A glutamate on a helix, with a second glutamate in the adjoining loop, marks the site studied here on a C-type lectin domain-containing protein from oysters (Ostreidae). The binder is a nanobody, numbered sequentially along its chain. All structures and outcomes come from computational prediction, and none has been checked by experiment.

Target: MKHTNIFVFLLFSLSTTKAYSVRRQDPGTPHGGVQCPHLFYRGQNTCYRVVRIQATWPEALAYCEAYRAELAIIQSAEEQKFLENYIKTEAASLSSHTFWLGASDVMTEGDWRWAVTLDQVTYQNWAQGAPNNGHNLAHCLHISGGSGFLWKDGNCENKHYFVCETLL

Starting nanobody: QVQLQESGGGLVQPGGSLRLSCIASGRTFSIYGMGWFRQVPGKERTFVSGIRVRLGRTYYVNSVKGRFTISRDRAKNTVYLQMNSLKPEDTAVYYCAALSLADVKYYWGQGTQVTVSS

Predicted starting complex, target first:
């Protein structure tokens, strides 16, 4: 007796939702539409790249410019949190190191400005006691996971990693 | 070292226009950004507008957005500030500034007076 090849497929009777997960394009891979440049990671309105080269602050500015980007700025707590998470997840091996950002007070001590805009820094996330202008030489902004990503001033001639940023 | 020379200031009626120019000389290849600041007597200099010289990206303080336009001519090492719809509160000495990467310093022009008077 040949009898058993009627498989009643139990179709999933789950109604499909109309909600469609639209995959966003990968950051750093060019595609049609809105995308970050190669090696950049998509933020909310910008693209970020940790550059795995240790450089002085002015060298970091020049490296970012060569990538058609700028040394990163932080204008809100939301941007601060995003950048912290980006470093912790996408540059985890470097997260305890120091990273240059795009502010300095080289124009006038205590007057912190973004190199990109020349405008005064308004949102601030200074570590307690910073900026302290250590040895009258600390004129450039950095962050470190070793310091909870709080802002500190450092000697612009020190070599650190850095974060580049470009707008979409 | 960088030297900056402003020109184009003057007296103008409210609603009028002026165009400021800033010519850079010296080690101009080291200039990262240039911009305009203004100063009213008895107050600190305040930012007005900036431009990334190589990339051409521009920035403005909110009070001048839509009225002022910064631009550059890289061949002439010159930055311009087109000031339209001028108001009495725009009256100030306007200074050109440049950030040099060679020595990580700001360089300043001598300033040009803008007076908006009814």
């Amino acid at each position: 007796m040949k009898h058993t090849n009627i498989f009643v497929f139990l179709l999933f009777s789950l109604s499909t939702t109309k909600a469609y997960s639209v995959r966003r394009q990968d950051p750093g891979t060019p595609h049609g539409g809105v995308q970050c440049p190669h090696l950049f990671y998509r933020g909310q309105n910008t693209c970020y790249r940790v550059v795995r080269i240790q450089a002085t602050w002015p060298e970091a500015l020049a490296y970012c410019e060569a990538y058609r980007a700028e040394l990163a700025i932080i204008q809100s707590a939301e941007e601060q949190k995003f950048l912290e998470n980006y470093i912790k997840t996408e540059a985890a091996s470097l997260s305890s190191h120091t990273f240059w950002l795009g502010a300095s007070d080289v124009m006038t001590e205590g007057d912190w400005r973004w190199a990109v805009t020349l405008d005064q820094v308004t949102y601030q996330n200074w570590a307690q006691g910073a900026p302290n202008n250590g040895h009258n030489l600390a004129h450039c902004l950095h962050i470190s996971g070793g310091s909870g990503f709080l802002w500190k001033d450092g000697n612009c001639e020190n070599k650190h990693y850095f974060v580049c940023e470009t707008l979409l | 070292q960088v030297q900056l020379q402003e020109s184009g200031g003057g007296l103008v009626q409210p609603g009028g226009s002026l165009r400021l120019s800033c010519i850079a000389s010296g080690r101009t290849f080291s200039i990262y950004g240039m911009g305009w600041f203004r100063q009213v007597p008895g107050k600190e200099r305040t930012f007005v507008s900036g431009i990334r010289v190589r990339l051409g990206r521009t920035y403005y303080v909110n009070s001048v957005k839509g009225r002022f336009t910064i631009s550059r001519d890289r061949a002439k090492n010159t930055v311009y500030l087109q000031m339209n719809s001028l108001k009495p509160e725009d009256t100030a000495v306007y200074y050109c500034a440049a950030l040099s990467l060679a020595d990580v310093k700001y360089y300043w022009g001598q300033g040009t007076q803008v007076t908006v008077s009814s």

The target's glutamates, E65 and E70, lie beside a largely nonpolar surface formed by helical W57, P58 and L61 and loop residues V106, M107 and A115 to L118. The nanobody's CDR2 faces the glutamates, while CDR1, CDR3 and framework aromatics cover the nonpolar part. Each round alters the template, the best design so far, and is compared with it.

Round 1 makes the change Y32->T in CDR1, which is predicted to be very harmful. The tyrosine rests against target L61 and A115, whereas the threonine variant cannot be placed with confidence. A short, branched side chain probably cannot span the surface that the ring covers.

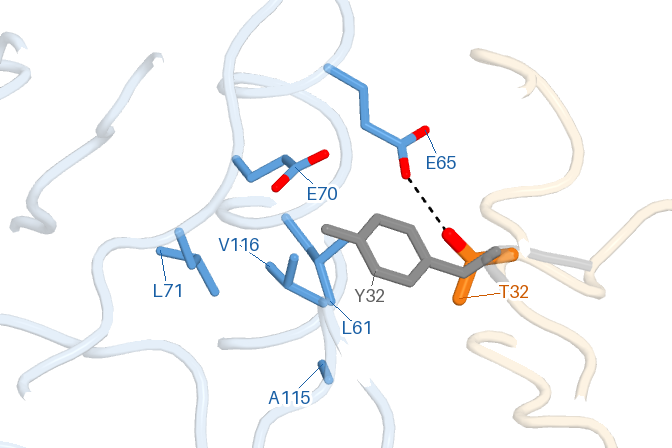
Y32->T near target L61, E65 and A115, with the old side chain gray, the new one orange and target residues blue. Here and below, any dashes link polar atoms that lie close in one sampled model; the text follows the consensus of the predictions, so the two can differ.

In round 2, L55->I in CDR2 ranks far worse. The leucine only grazes target E65, R68, A69 and E70, yet its isomer leaves the binding mode uncertain. Such light contacts do not explain the loss, although branching next to the backbone may disturb the loop.

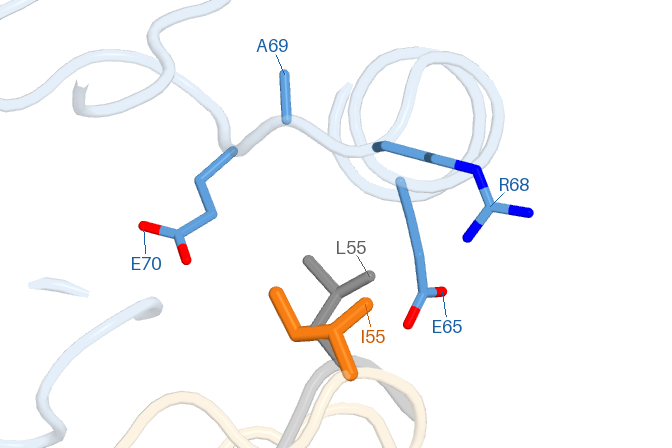
L55->I, overlaid on the template's pose, beside target E65, R68, A69 and E70.

Round 3 combines G33->L in CDR1, V53->W in CDR2 and S100->D in CDR3, and is expected to enhance affinity. None of the old residues holds a steady contact, nor does W53 or D100, but L33 now packs against target L118. The nanobody shifts: its Y32 gains target E65, and its framework F47 loses target T117 and D119. The new nonpolar contact is a plausible source of the gain, but no change is isolated. All three enter the template.

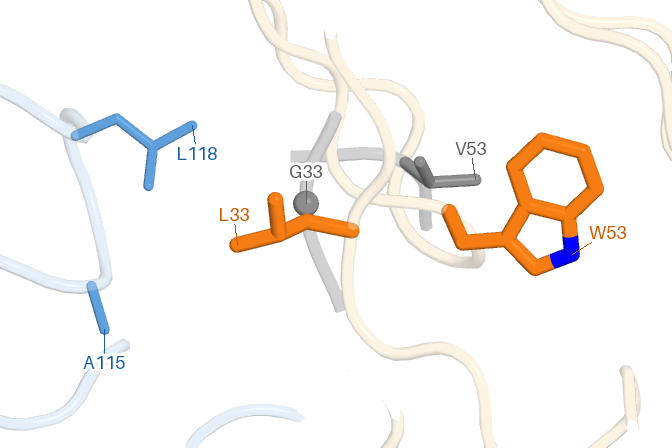
G33->L and V53->W, with target A115 and L118.

Round 4 brings together Y32->N, L55->V and L99->G, the last in CDR3, and is computed to be strongly unfavorable. In the template, Y32 lies on target L61 and E65, L55 now leans on E65, and L99 brushes target V106. No dependable complex emerges. Every change removes nonpolar bulk, so the blame cannot be apportioned.

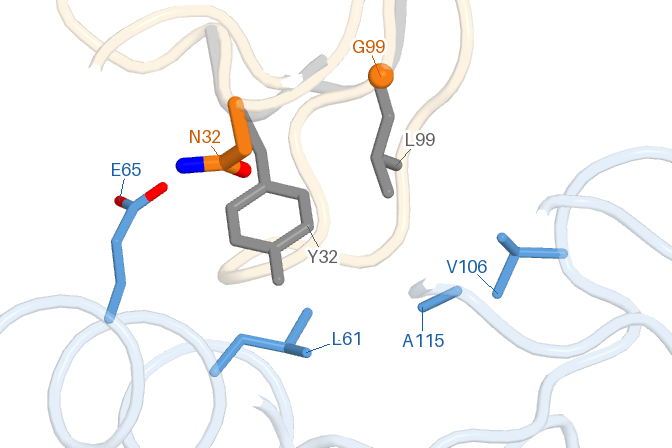
Y32->N and L99->G, overlaid on the template's pose, with target L61, E65, V106 and A115.

The change in round 5, V104->Y in CDR3, is expected to reduce affinity sharply. The valine sits against target W57 and P58, and with tyrosine the model finds no convincing arrangement. The space beside these rigid rings may suit a compact side chain better than a long aromatic one.

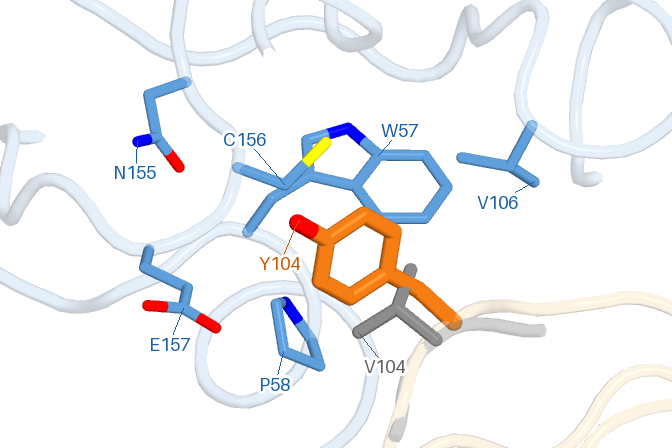
V104->Y, overlaid on the template's pose, near target W57, P58 and V106.

Round 6, with Y32->W, L33->I and R57->L in CDR2, ranks worse. W32 keeps the packing on target L61 and E65, and I33 keeps that on target L118. Leucine, however, cannot form the arginine's salt bridge to target E70 and hardly reaches it. As the pose shifts, binder Y59 also loses its hydrogen bond to E70, while binder R54 gains a salt bridge to E65. Poorer pairing with E70 is a likely cost, though the three changes are not separated.

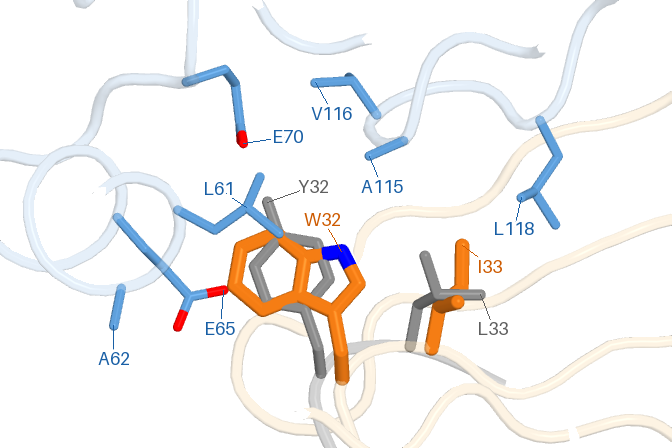
Y32->W and L33->I, with target L61, E65, A115 and L118.

For round 7, L101->S in CDR3 is predicted to be very harmful. The leucine covers P58 and L61 on the target helix, and the serine variant has no well-defined position on the target. A small hydroxyl side chain presumably leaves this hydrophobic patch uncovered.

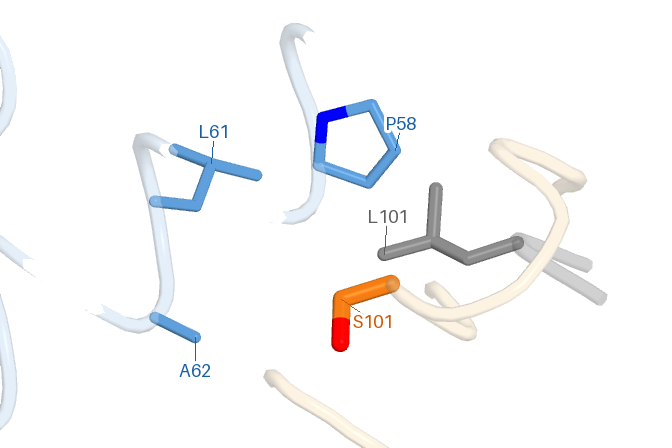
L101->S beside target P58, L61 and A62.

Round 8 tests L101->I, which is computed to be strongly unfavorable. Isoleucine matches the size and hydrophobicity of leucine, yet the packing on target P58 and L61 gives way to an uncertain pose. This suggests that the position depends on shape as well as nonpolar character.

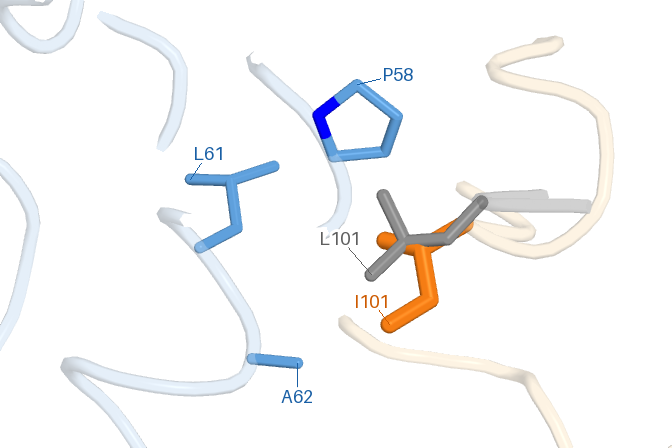
L101->I beside target P58, L61 and A62.

In round 9, Y32->L ranks far worse. The tyrosine contacts target L61 and E65, while the leucine variant does not dock reliably. Since threonine also fares badly and the tryptophan-containing variant keeps both contacts, a flat aromatic ring appears to matter here.

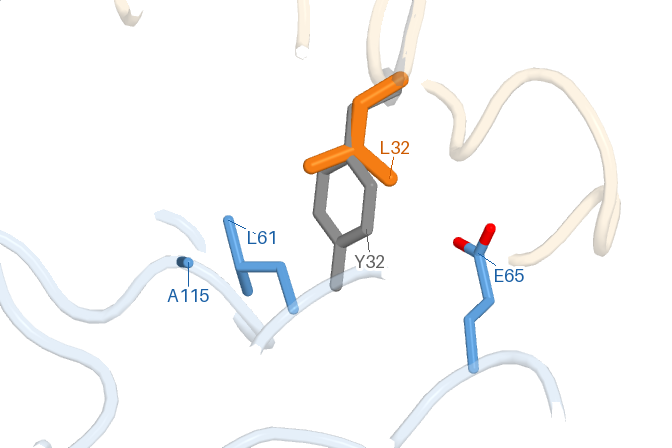
Y32->L with target L61, E65 and A115.

Round 10 joins R52->K and R54->E in CDR2 with Y106->V in CDR3, and a large drop in affinity is expected. Binder R52 forms salt bridges with target E65 and E70, R54 packs against E65, and Y106 lies on target V106 and M107. The variant's placement is unresolved. Lysine offers fewer hydrogen bonds than arginine, glutamate brings negative charge toward E65, and valine lacks the ring's reach, so any of them could contribute.

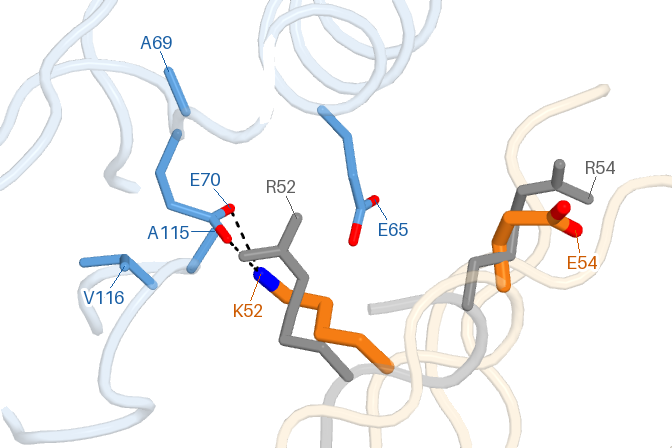
R52->K and R54->E near target E65, A69 and E70.

Round 11 introduces M34->V in CDR1, and this is predicted to be helpful. Neither residue makes a lasting contact with the target, so contacts do not account for the gain. This position usually points into the nanobody core, where valine might subtly reposition the loop carrying Y32 and L33. V34 is carried forward in the template.

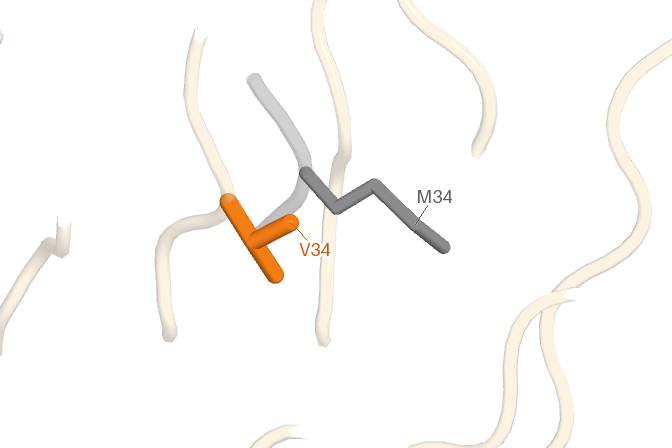
M34->V, with no target residue close enough to be drawn.

In round 12, L99->I is computed to be strongly unfavorable. The leucine makes only a glancing contact with target V106, but the isoleucine variant yields no trustworthy pose. The lost contact seems too small to explain this, and a role for leucine in shaping CDR3 is one possibility.

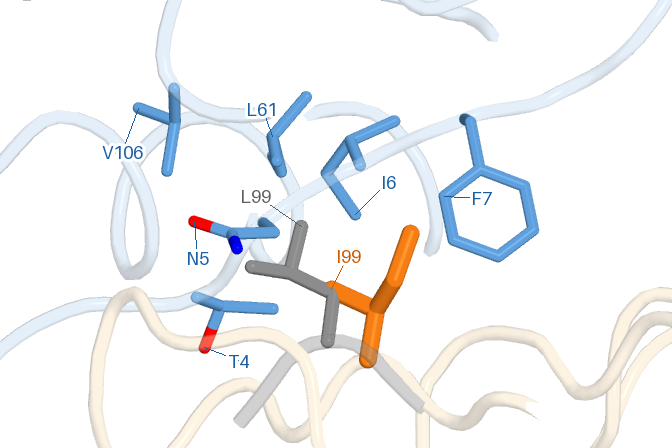
L99->I with target L61, V106 and residues T4 to F7.

Round 13 makes the change R52->E, which is expected to reduce affinity greatly. The arginine bridges target E65 and E70, and with glutamate the model cannot settle on a complex. The reversal removes that pairing and probably adds repulsion between carboxylates.

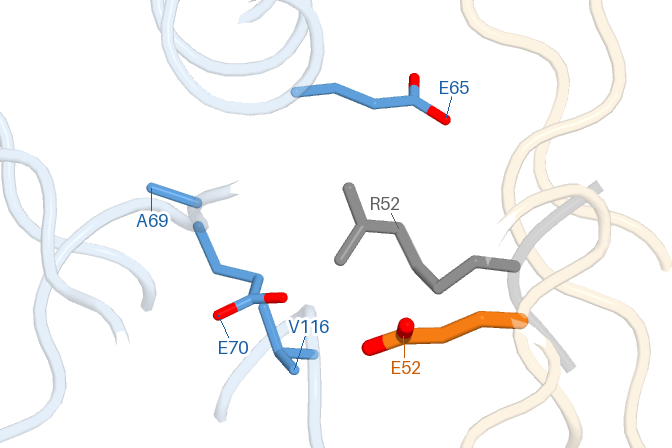
R52->E with target E65, A69, E70 and V116.

The combination in round 14, R57->G, L99->R and L101->F, ranks far worse. The template residues respectively form a salt bridge with target E70, skim target V106, and cover target P58 and L61. No credible pose remains. Glycine gives up the charge pair, arginine places a charge near nonpolar surface, and phenylalanine adds bulk, but their separate effects cannot be read from this round.

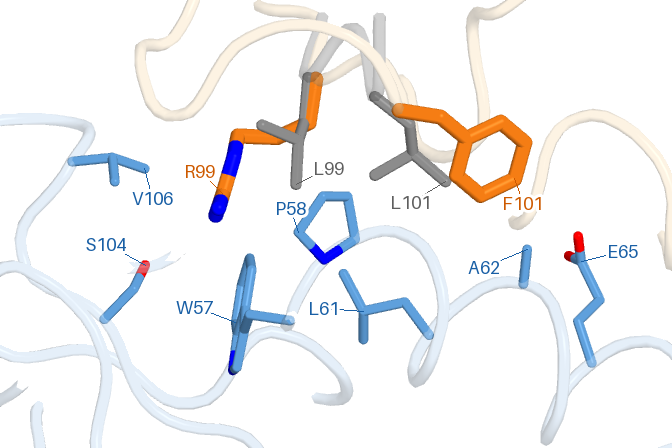
L101->F and L99->R, overlaid on the template's pose, near target P58, L61 and V106.

Round 15 tries Y106->D, predicted to be very harmful. The binder's tyrosine packs on target V106 and M107, whereas the aspartate variant's orientation is left in doubt. A short, charged group is likely a poor partner for these hydrophobic side chains.

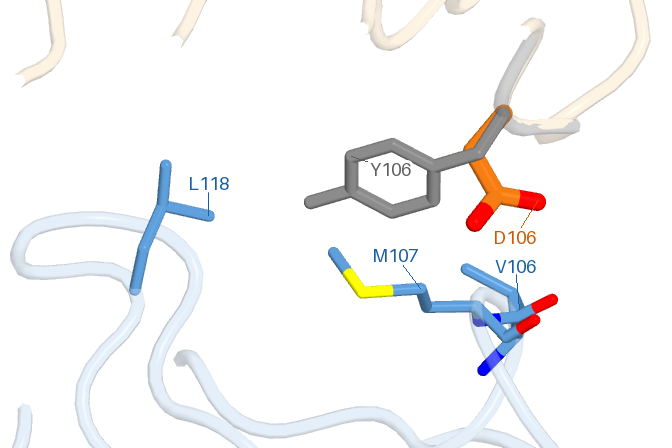
Y106->D, overlaid on the template's pose, with target V106, M107 and L118.

In round 16, L101->F on its own is computed to be strongly unfavorable. A complex is still modelled, but the nanobody moves, and the ring packs on target L61 and A62 where leucine covers P58 and L61. With serine and isoleucine also ranking far below leucine, the inference is that this patch needs a close fit to leucine's shape.

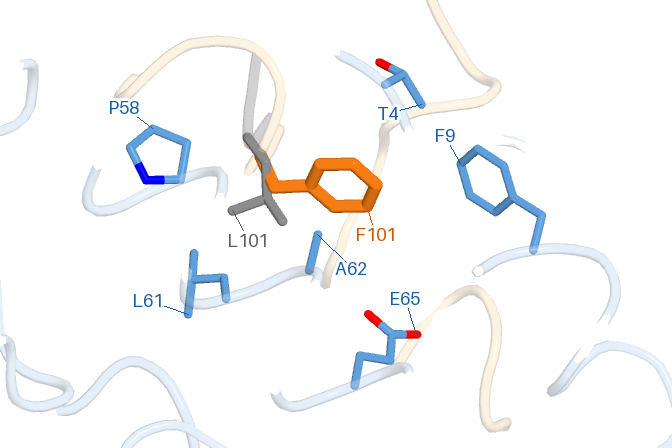
L101->F, with the template laid onto the new pose, near target P58, L61 and A62.

Round 17 groups L33->W and G35->N in CDR1 with Y106->H, and is expected to reduce affinity severely. Binder L33 packs on target L118, G35 lies just within reach of it, and Y106 covers target V106 and M107. The variant cannot be positioned reliably. Crowding around L118 and the smaller, more polar histidine ring are both possible causes.

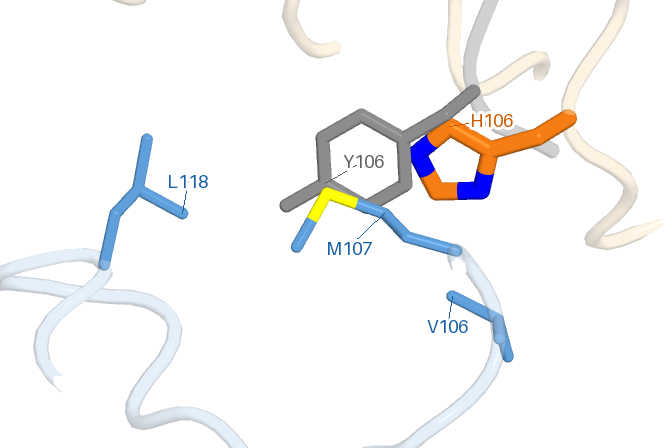
Y106->H with target V106, M107 and L118.

The best design is the template from round 11, carrying G33->L, M34->V, V53->W and S100->D. It ranks far better than the starting nanobody, and its interface is predicted with moderate confidence.

Final nanobody: QVQLQESGGGLVQPGGSLRLSCIASGRTFSIYLVGWFRQVPGKERTFVSGIRWRLGRTYYVNSVKGRFTISRDRAKNTVYLQMNSLKPEDTAVYYCAALDLADVKYYWGQGTQVTVSS

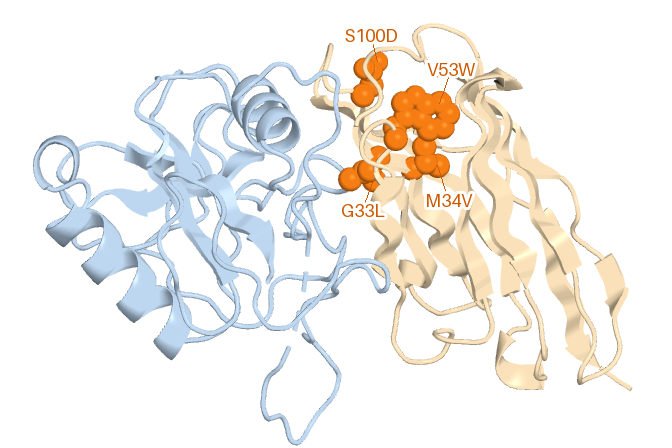
The whole final complex, with the target pale blue, the binder pale orange and side chains that differ from the start as orange spheres.

For this target, the predictions favor positive charge opposite the glutamates and closely fitted nonpolar side chains around them. Binder R52 pairs with target E65 and E70, and binder R57 and Y59 add a salt bridge and a hydrogen bond to E70, although R57 is varied only alongside other changes. On the target helix, the favored binder residues are an aromatic at 32, best as tyrosine, against L61 and E65, leucine at 101 against P58 and L61, and a compact valine at 104 against W57 and P58. Binder Y106 covers target V106 and M107, and binder L33 meets target L118, supported by the unvaried framework residues F37, F47 and W108.

The predictions argue against acidic residues at binder positions 52 and 106, a nonaromatic residue at 32, and a bulky ring at 101 or 104. They also disfavor swapping leucine for isoleucine at 55, 99 or 101, even where the contact is light. Positions without steady target contact still merit attention, since valine at binder position 34 is predicted to help from outside the interface.